Side-chain swaps in an antibody against a mercury-binding protein

The target was the bacterial periplasmic mercury ion-binding protein: MKKIALLTLLALTSLTAFAKQQTVTLVVPTMNCVTCPFTVKKALQNVEGVSKAEVTFETKLAVVTFDDEKTTVNTLTEATKNVGYPSTIK

The starting antibody Fv, numbered sequentially along each chain, was: VH: QVQLVQSGAEVKKPGASVKVSCKAFGYTFTNKVMHWVRQAPGQGLEWVGWIFPGDGETRYAQKFQGRVTMTRDTSISTAYMELSRLRSDDTAVYYCARHSYSESGHSIWYWGQGTMVTVSS VL: DIQMTQSPSSVSASVGDRVTIACQASQSISNILNWYQQRPGKAPQLLIYKASSLHSGVPSRFSGSGSGTDFTLTINSLQPEDFATYYCQQLYDEPLTFGGGTKLEIK

This is the structural model for those sequences.
Amino acid sequence: MKKIALLTLLALTSLTAFAKQQTVTLVVPTMNCVTCPFTVKKALQNVEGVSKAEVTFETKLAVVTFDDEKTTVNTLTEATKNVGYPSTIK
Amino acid sequence: QVQLVQSGAEVKKPGASVKVSCKAFGYTFTNKVMHWVRQAPGQGLEWVGWIFPGDGETRYAQKFQGRVTMTRDTSISTAYMELSRLRSDDTAVYYCARHSYSESGHSIWYWGQGTMVTVSS
Amino acid sequence: DIQMTQSPSSVSASVGDRVTIACQASQSISNILNWYQQRPGKAPQLLIYKASSLHSGVPSRFSGSGSGTDFTLTINSLQPEDFATYYCQQLYDEPLTFGGGTKLEIK
């Protein structure tokens, strides 16, 4: 009984989380400095609906998790563009 | 047009502190990293650190850790660098510089005019 | 820390000459290197980024090359306004270190 109830609760919370969140990868070719990822990450984190932004200097990629009811990929790419780091969806 | 205007020259005694200001014009102050770089008379350039004015996050070169504090006031678009426990070898011109990239990936640096800090007994 | 070694520390040249300035990094920095020109009493000005890309408005007589640890700035047909001090800077890892500079003087 308790194990079944726990598994049911975990399944519901997992489905709810996946139903609201999307993950995209942005290519940010202008990240040609060690401080570049910091600015890109801050720009993305400041967008309403973004829950995670993982930005990697070596790959020049930004992996962004967001609520697609609150923002769009176009908003994400505009955010990086507005801080000097234009990006495109991979 | 982007412009960085720094405070005037300072003369300090050893052991004192100095606070240099850098007022930004012509861009969104809160979304660009601001660097501080110094140059001792007749010598080369030395990176001191940076601040992100949007949230105040900082990074300092290890040699300045514990003596430098970078802050900002977003209401007047102004960054500050304070250096404490001054020594004669802190005598230098101190620059603020904004670093960004153009849409085509060109590195762009805008420099303030520099602030001479002289430490003498 | 990544050390940047510039050579020569100074060079004496005439208008019309070709000058080559070297910069060596203590470890690979890929092509993540800038060149700056500093005229007396002025702040540094960007010349070249990504080792070989000219900054907007920089005359084509300036060129940069190199990758990894060895980099070169070349000035073809020197002009009177080119007599200044030149610095390289790596932007690969913090601290963002500069070379010691090369002073270009009129002969």

Every structure and binding outcome here came from computation rather than experiment.

The first mutant swapped Y to E at light-chain position 92, in CDR-L3, where the tyrosine lay against target F57. The complex was predicted to form about as readily, so the starting design remained the reference. Glutamate only grazed target V34 and F57, suggesting that the ring had contributed little.

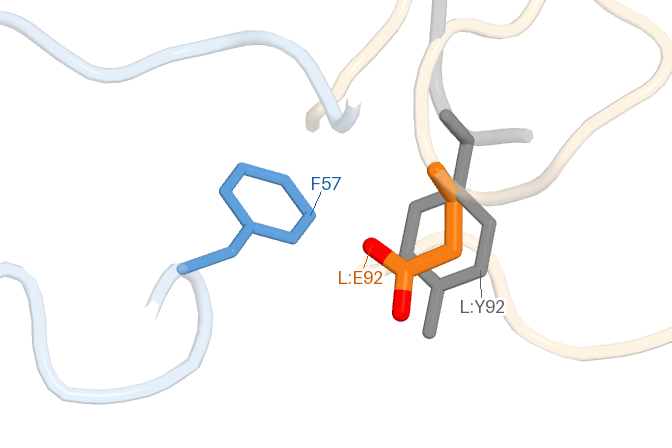
Light-chain Y to E at position 92 beside target F57, with the old side chain gray, the new one orange and the target blue. Only one of the repeated predictions is pictured each time, with dashes for its possible hydrogen bonds; only those that persist from model to model count as bonds in the text.

Next came L to Y at light-chain position 96, where leucine brushed target V34 and T35. The predicted interface was worse than the reference's. The mutant could not be placed reliably; perhaps the ring needed more room than was available.

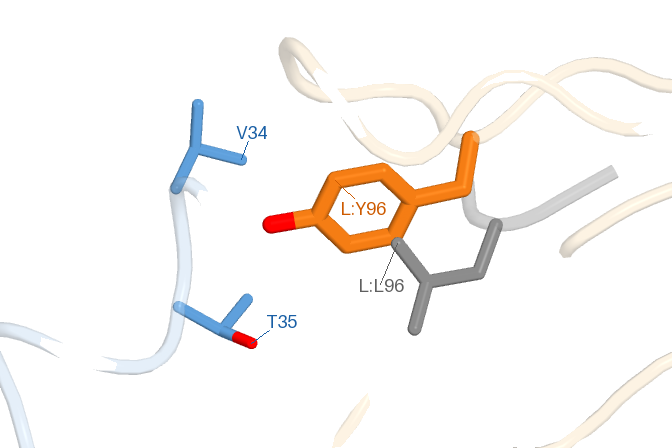
Light-chain L to Y at position 96, with target V34 and T35.

One mutant combined K to H at heavy-chain position 32, in CDR-H1, with D to S at light-chain position 93. The lysine had rested on target V83, and the aspartate had skimmed target V34. The predicted consequence was stronger binding, and this became the reference. Both new residues kept those contacts, leaving the gain unexplained and attributable to neither alone.

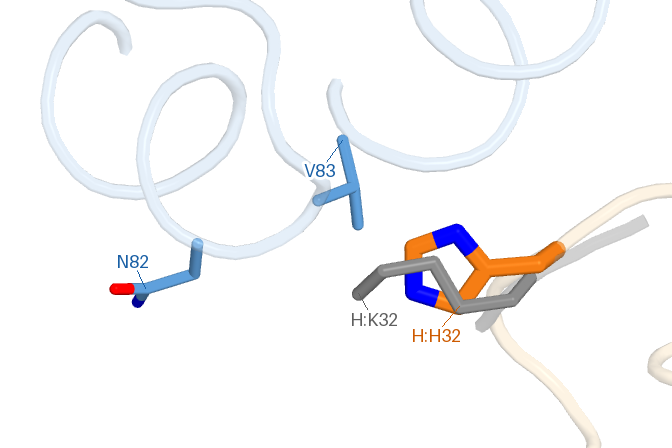
Heavy-chain K to H at position 32, with target N82 and V83.

S to R at heavy-chain position 100, in CDR-H3, replaced a serine that just reached target V83. It made a worse predicted binder. Arginine found no lasting partner, and although heavy-chain Y101 gained contact with target N32, heavy-chain E57 lost its salt bridge to target K42, possibly contributing to the decline.

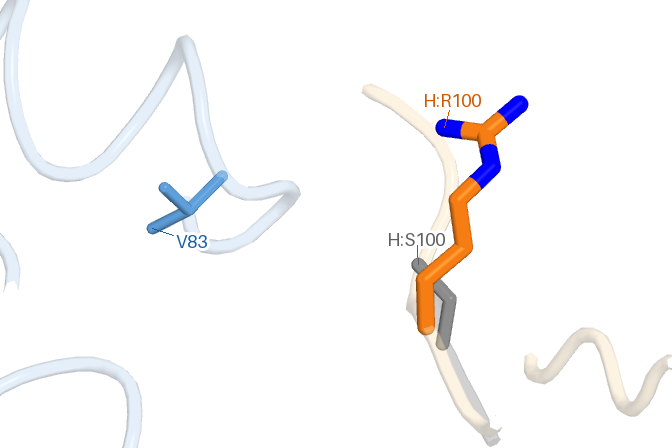
Heavy-chain S to R at position 100, with target V83.

Two heavy-chain swaps followed, W to Q at position 50, in CDR-H2, and S to W at position 100. W50 had pressed against the target's helical T35 and F38, while S100 grazed target V83. When modelled, the complex was greatly destabilized, with no dependable pose. Lost aromatic packing was a plausible cause, but so was added bulk at 100.

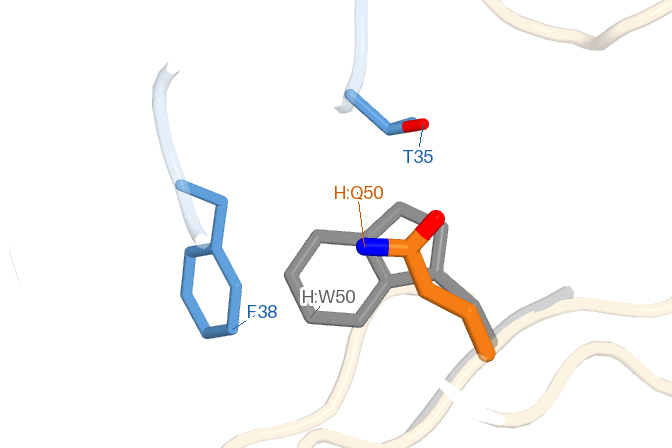
Heavy-chain W to Q at position 50, with target T35 and F38.

Another heavy-chain pair was V to I at position 33 and F to N at position 52. The valine had lightly touched target F38 and T39; the phenylalanine had sat against target F38 and K42. The antibody ended up a far weaker predicted binder, its placement uncertain. Either crowding at 33 or lost hydrophobic surface at 52 could have been responsible.

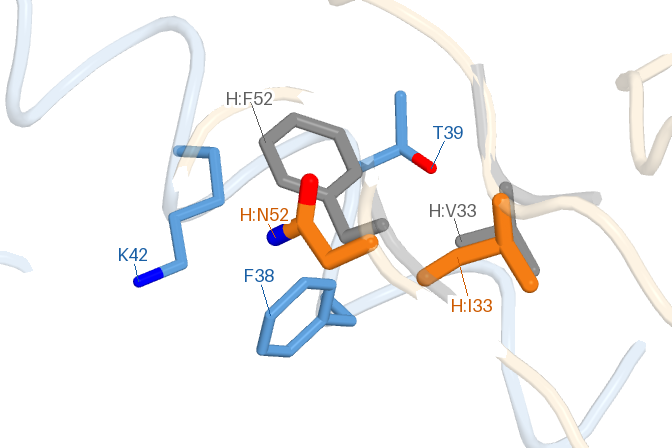
Heavy-chain V to I at position 33 and F to N at position 52, overlaid on the reference pose with target F38, T39 and K42.

S to W at light-chain position 93 replaced the serine skimming target V34. The complex was predicted to form much less readily. No trustworthy pose emerged, though the large indole may have crowded the loop.

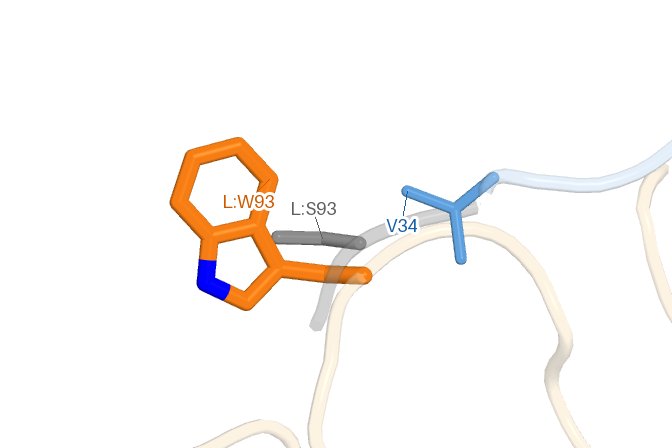
Light-chain S to W at position 93, with target V34.

F to D at heavy-chain position 52 changed only the residue lying against target F38 and K42. The computed interface was far worse than the reference's, and the pose was unresolved. A negative charge near the lysine apparently could not substitute for nonpolar packing.

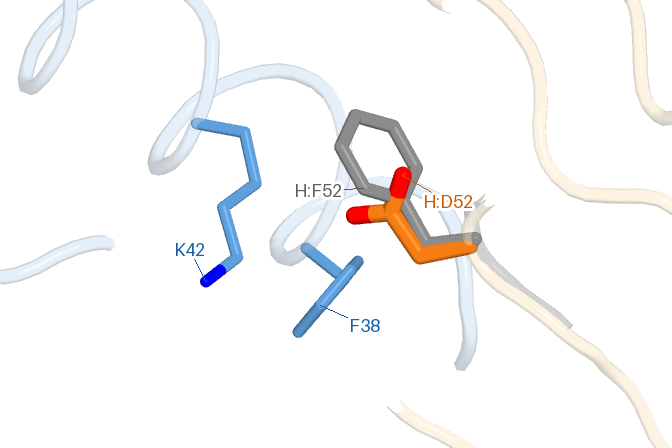
Heavy-chain F to D at position 52, overlaid on the reference pose with target F38 and K42.

F to W at heavy-chain position 52 replaced that same ring. Predicted binding was preserved, and the reference kept phenylalanine. Tryptophan leaned on target T39 and K42, probably trading the F38 contact for comparable packing.

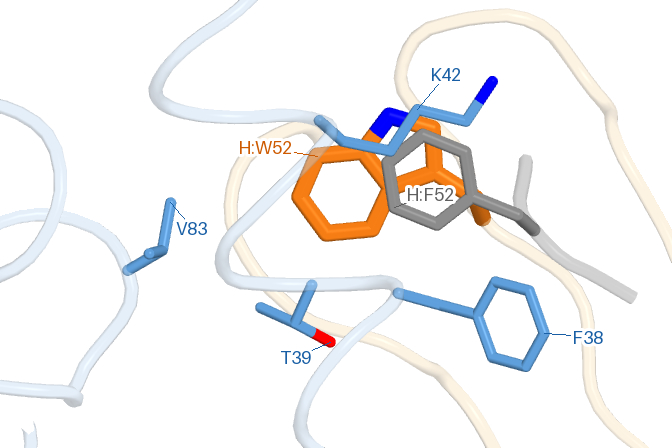
Heavy-chain F to W at position 52, with target F38, T39, K42 and V83.

L to Y at light-chain position 91 altered a residue that nestled against target C33 and shared a backbone hydrogen bond with target V34. The result was a far worse predicted binder, without a reliable pose. Tyrosine was probably too large for so close an approach.

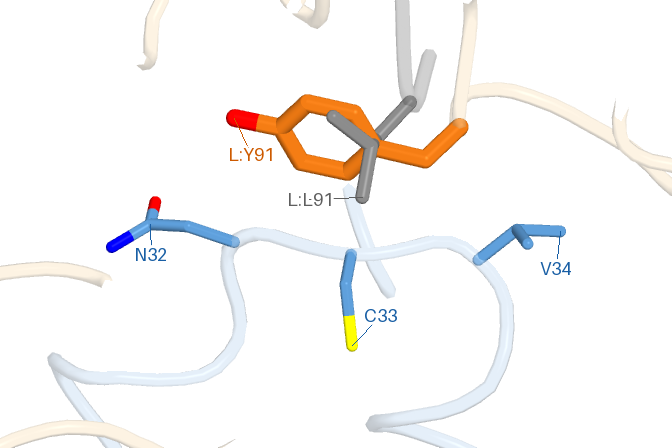
Light-chain L to Y at position 91, with target N32, C33 and V34.

Y to G at heavy-chain position 101 removed a ring resting on target loop residues T30 and Y85. In the model the complex was stabilized, and the swap joined the reference. The glycine backbone hydrogen-bonded to target Y85, and heavy-chain S102 gained a backbone-to-backbone bond with target G84. Less bulk and more flexibility probably let CDR-H3 settle closer.

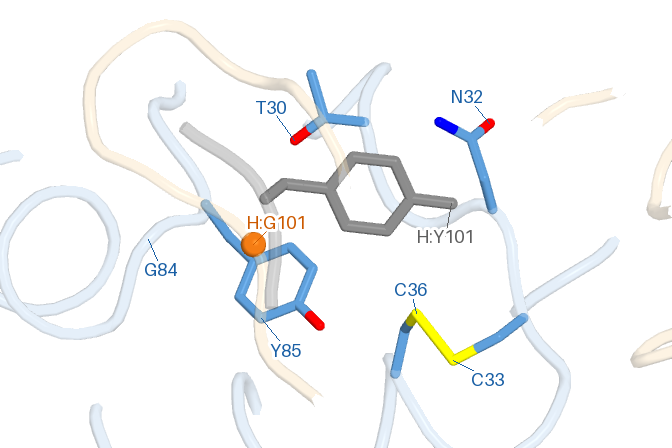
Heavy-chain Y to G at position 101, with target T30, N32, C33, C36, G84 and Y85.

F to L at heavy-chain position 52 revisited the contact with target F38 and K42. The mutant ended up with predicted binding much like the reference's and was not kept. Leucine held both contacts, although heavy-chain D55 lost its salt bridge to target K42. Hydrophobic bulk seemed to matter more than aromaticity.

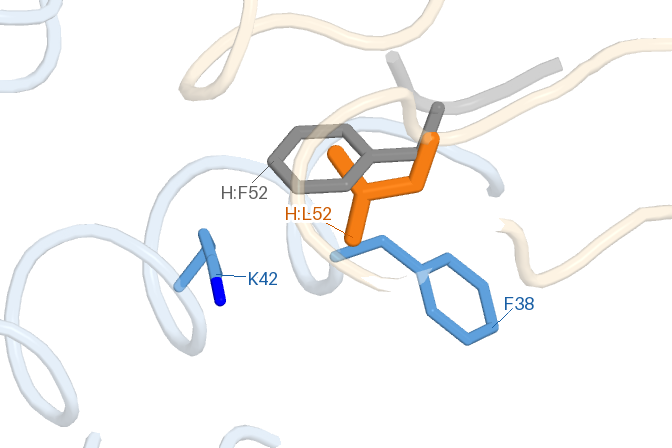
Heavy-chain F to L at position 52, with target F38 and K42.

L to D at light-chain position 91 replaced the leucine contacting target C33 and V34. The complex was predicted to form more readily, making this the new reference. Aspartate retained both interactions and added a hydrogen bond to the target V34 backbone. Heavy-chain V33 also gained packing against target T35, and light-chain E94 against target V34. A short carboxylate suits an exposed backbone amide, which probably helped seat the target loop.

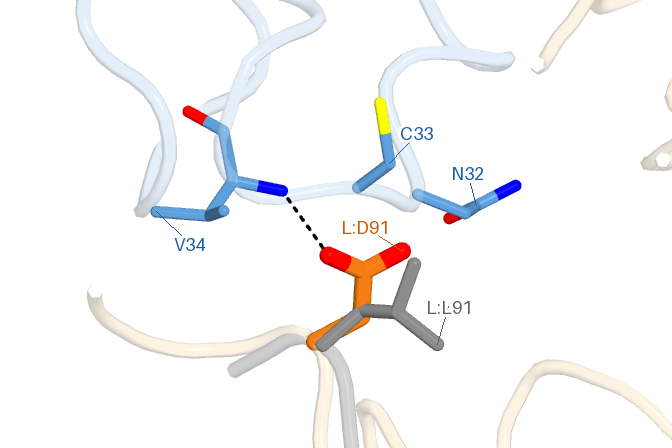
Light-chain L to D at position 91, with target N32, C33 and V34.

D to E at heavy-chain position 55 came with Y to V at light-chain position 92. The aspartate had formed a salt bridge with target K42; the tyrosine by then only brushed target V34, F57 and E58. The predicted interface about equalled that of the reference, which stood. Glutamate kept the bridge, and valine grazed target V34 and F57. Heavy-chain N31 gained a backbone hydrogen bond to target T39, perhaps offsetting losses: it and heavy-chain H32 stopped packing against target V83, and heavy-chain E103 lost its bridge to target K81.

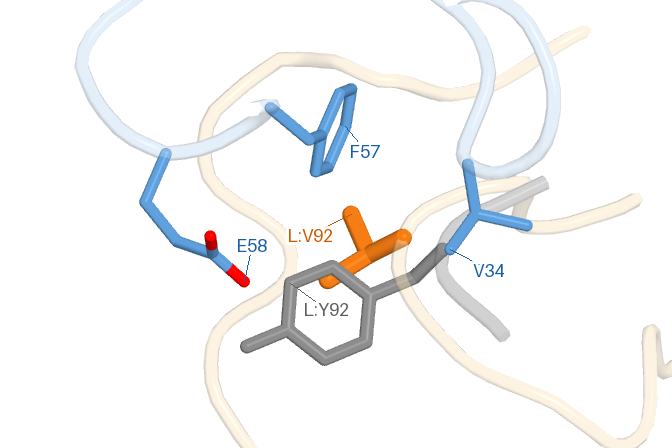
Light-chain Y to V at position 92, with target V34, F57 and E58.

D to T at heavy-chain position 55 and S to I at light-chain position 93 replaced a charged partner of target K42 and a glancing neighbour of target V34. Predicted binding was essentially unchanged, and neither swap was kept. Threonine made no persistent contact, isoleucine still skimmed target V34, and light-chain Y92 settled against target F57. The salt bridge appeared dispensable, unless that packing compensated.

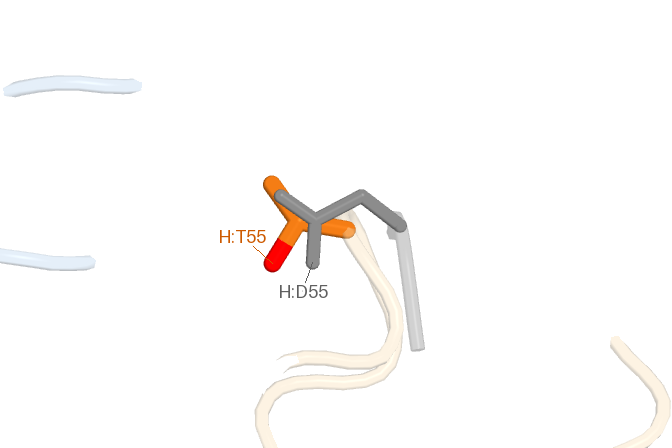
Heavy-chain D to T at position 55, with the reference overlaid on the mutant's pose.

The best design carried heavy-chain H32 and G101 with light-chain D91 and S93. It had a confidently modelled interface and was predicted to bind far better than the start: VH: QVQLVQSGAEVKKPGASVKVSCKAFGYTFTNHVMHWVRQAPGQGLEWVGWIFPGDGETRYAQKFQGRVTMTRDTSISTAYMELSRLRSDDTAVYYCARHSGSESGHSIWYWGQGTMVTVSS VL: DIQMTQSPSSVSASVGDRVTIACQASQSISNILNWYQQRPGKAPQLLIYKASSLHSGVPSRFSGSGSGTDFTLTINSLQPEDFATYYCQQDYSEPLTFGGGTKLEIK

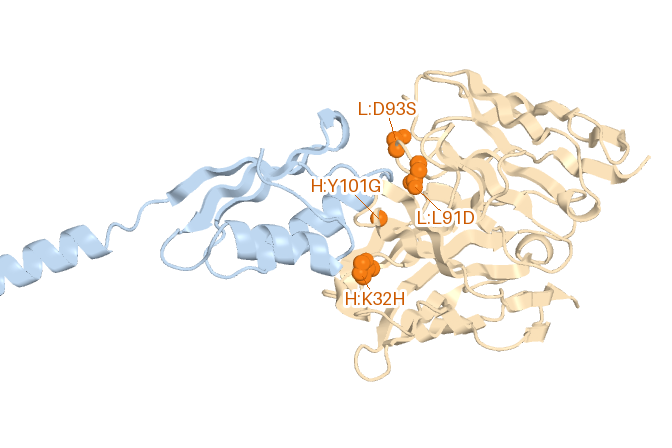
The final complex, with the target pale blue, the antibody pale orange and side chains differing from the start as orange spheres.

Overall, the predictions favored hydrophobic cover for the target helix bearing T35, F38 and K42, supplied by heavy-chain V33, W50 and a sizeable nonpolar residue at 52, whether F, W or L. Heavy-chain E57 and the apparently more expendable D55 paired with target K42, and heavy-chain E103 with target K81. Heavy-chain N31 and H32 covered target V83, heavy-chain H99 engaged target C33 and Y85, and light-chain I32 and K50 met target N32.

Against the target's loops, they favored compact residues that allowed hydrogen bonds to its backbone: glycine at heavy-chain 101, bonded to target G84 in the final model, and aspartate at light-chain 91, bonded to target V34. Light-chain 92 was tolerant. They disfavored large aromatics at light-chain 91, 93 and 96, arginine at heavy-chain 100 and aspartate at heavy-chain 52.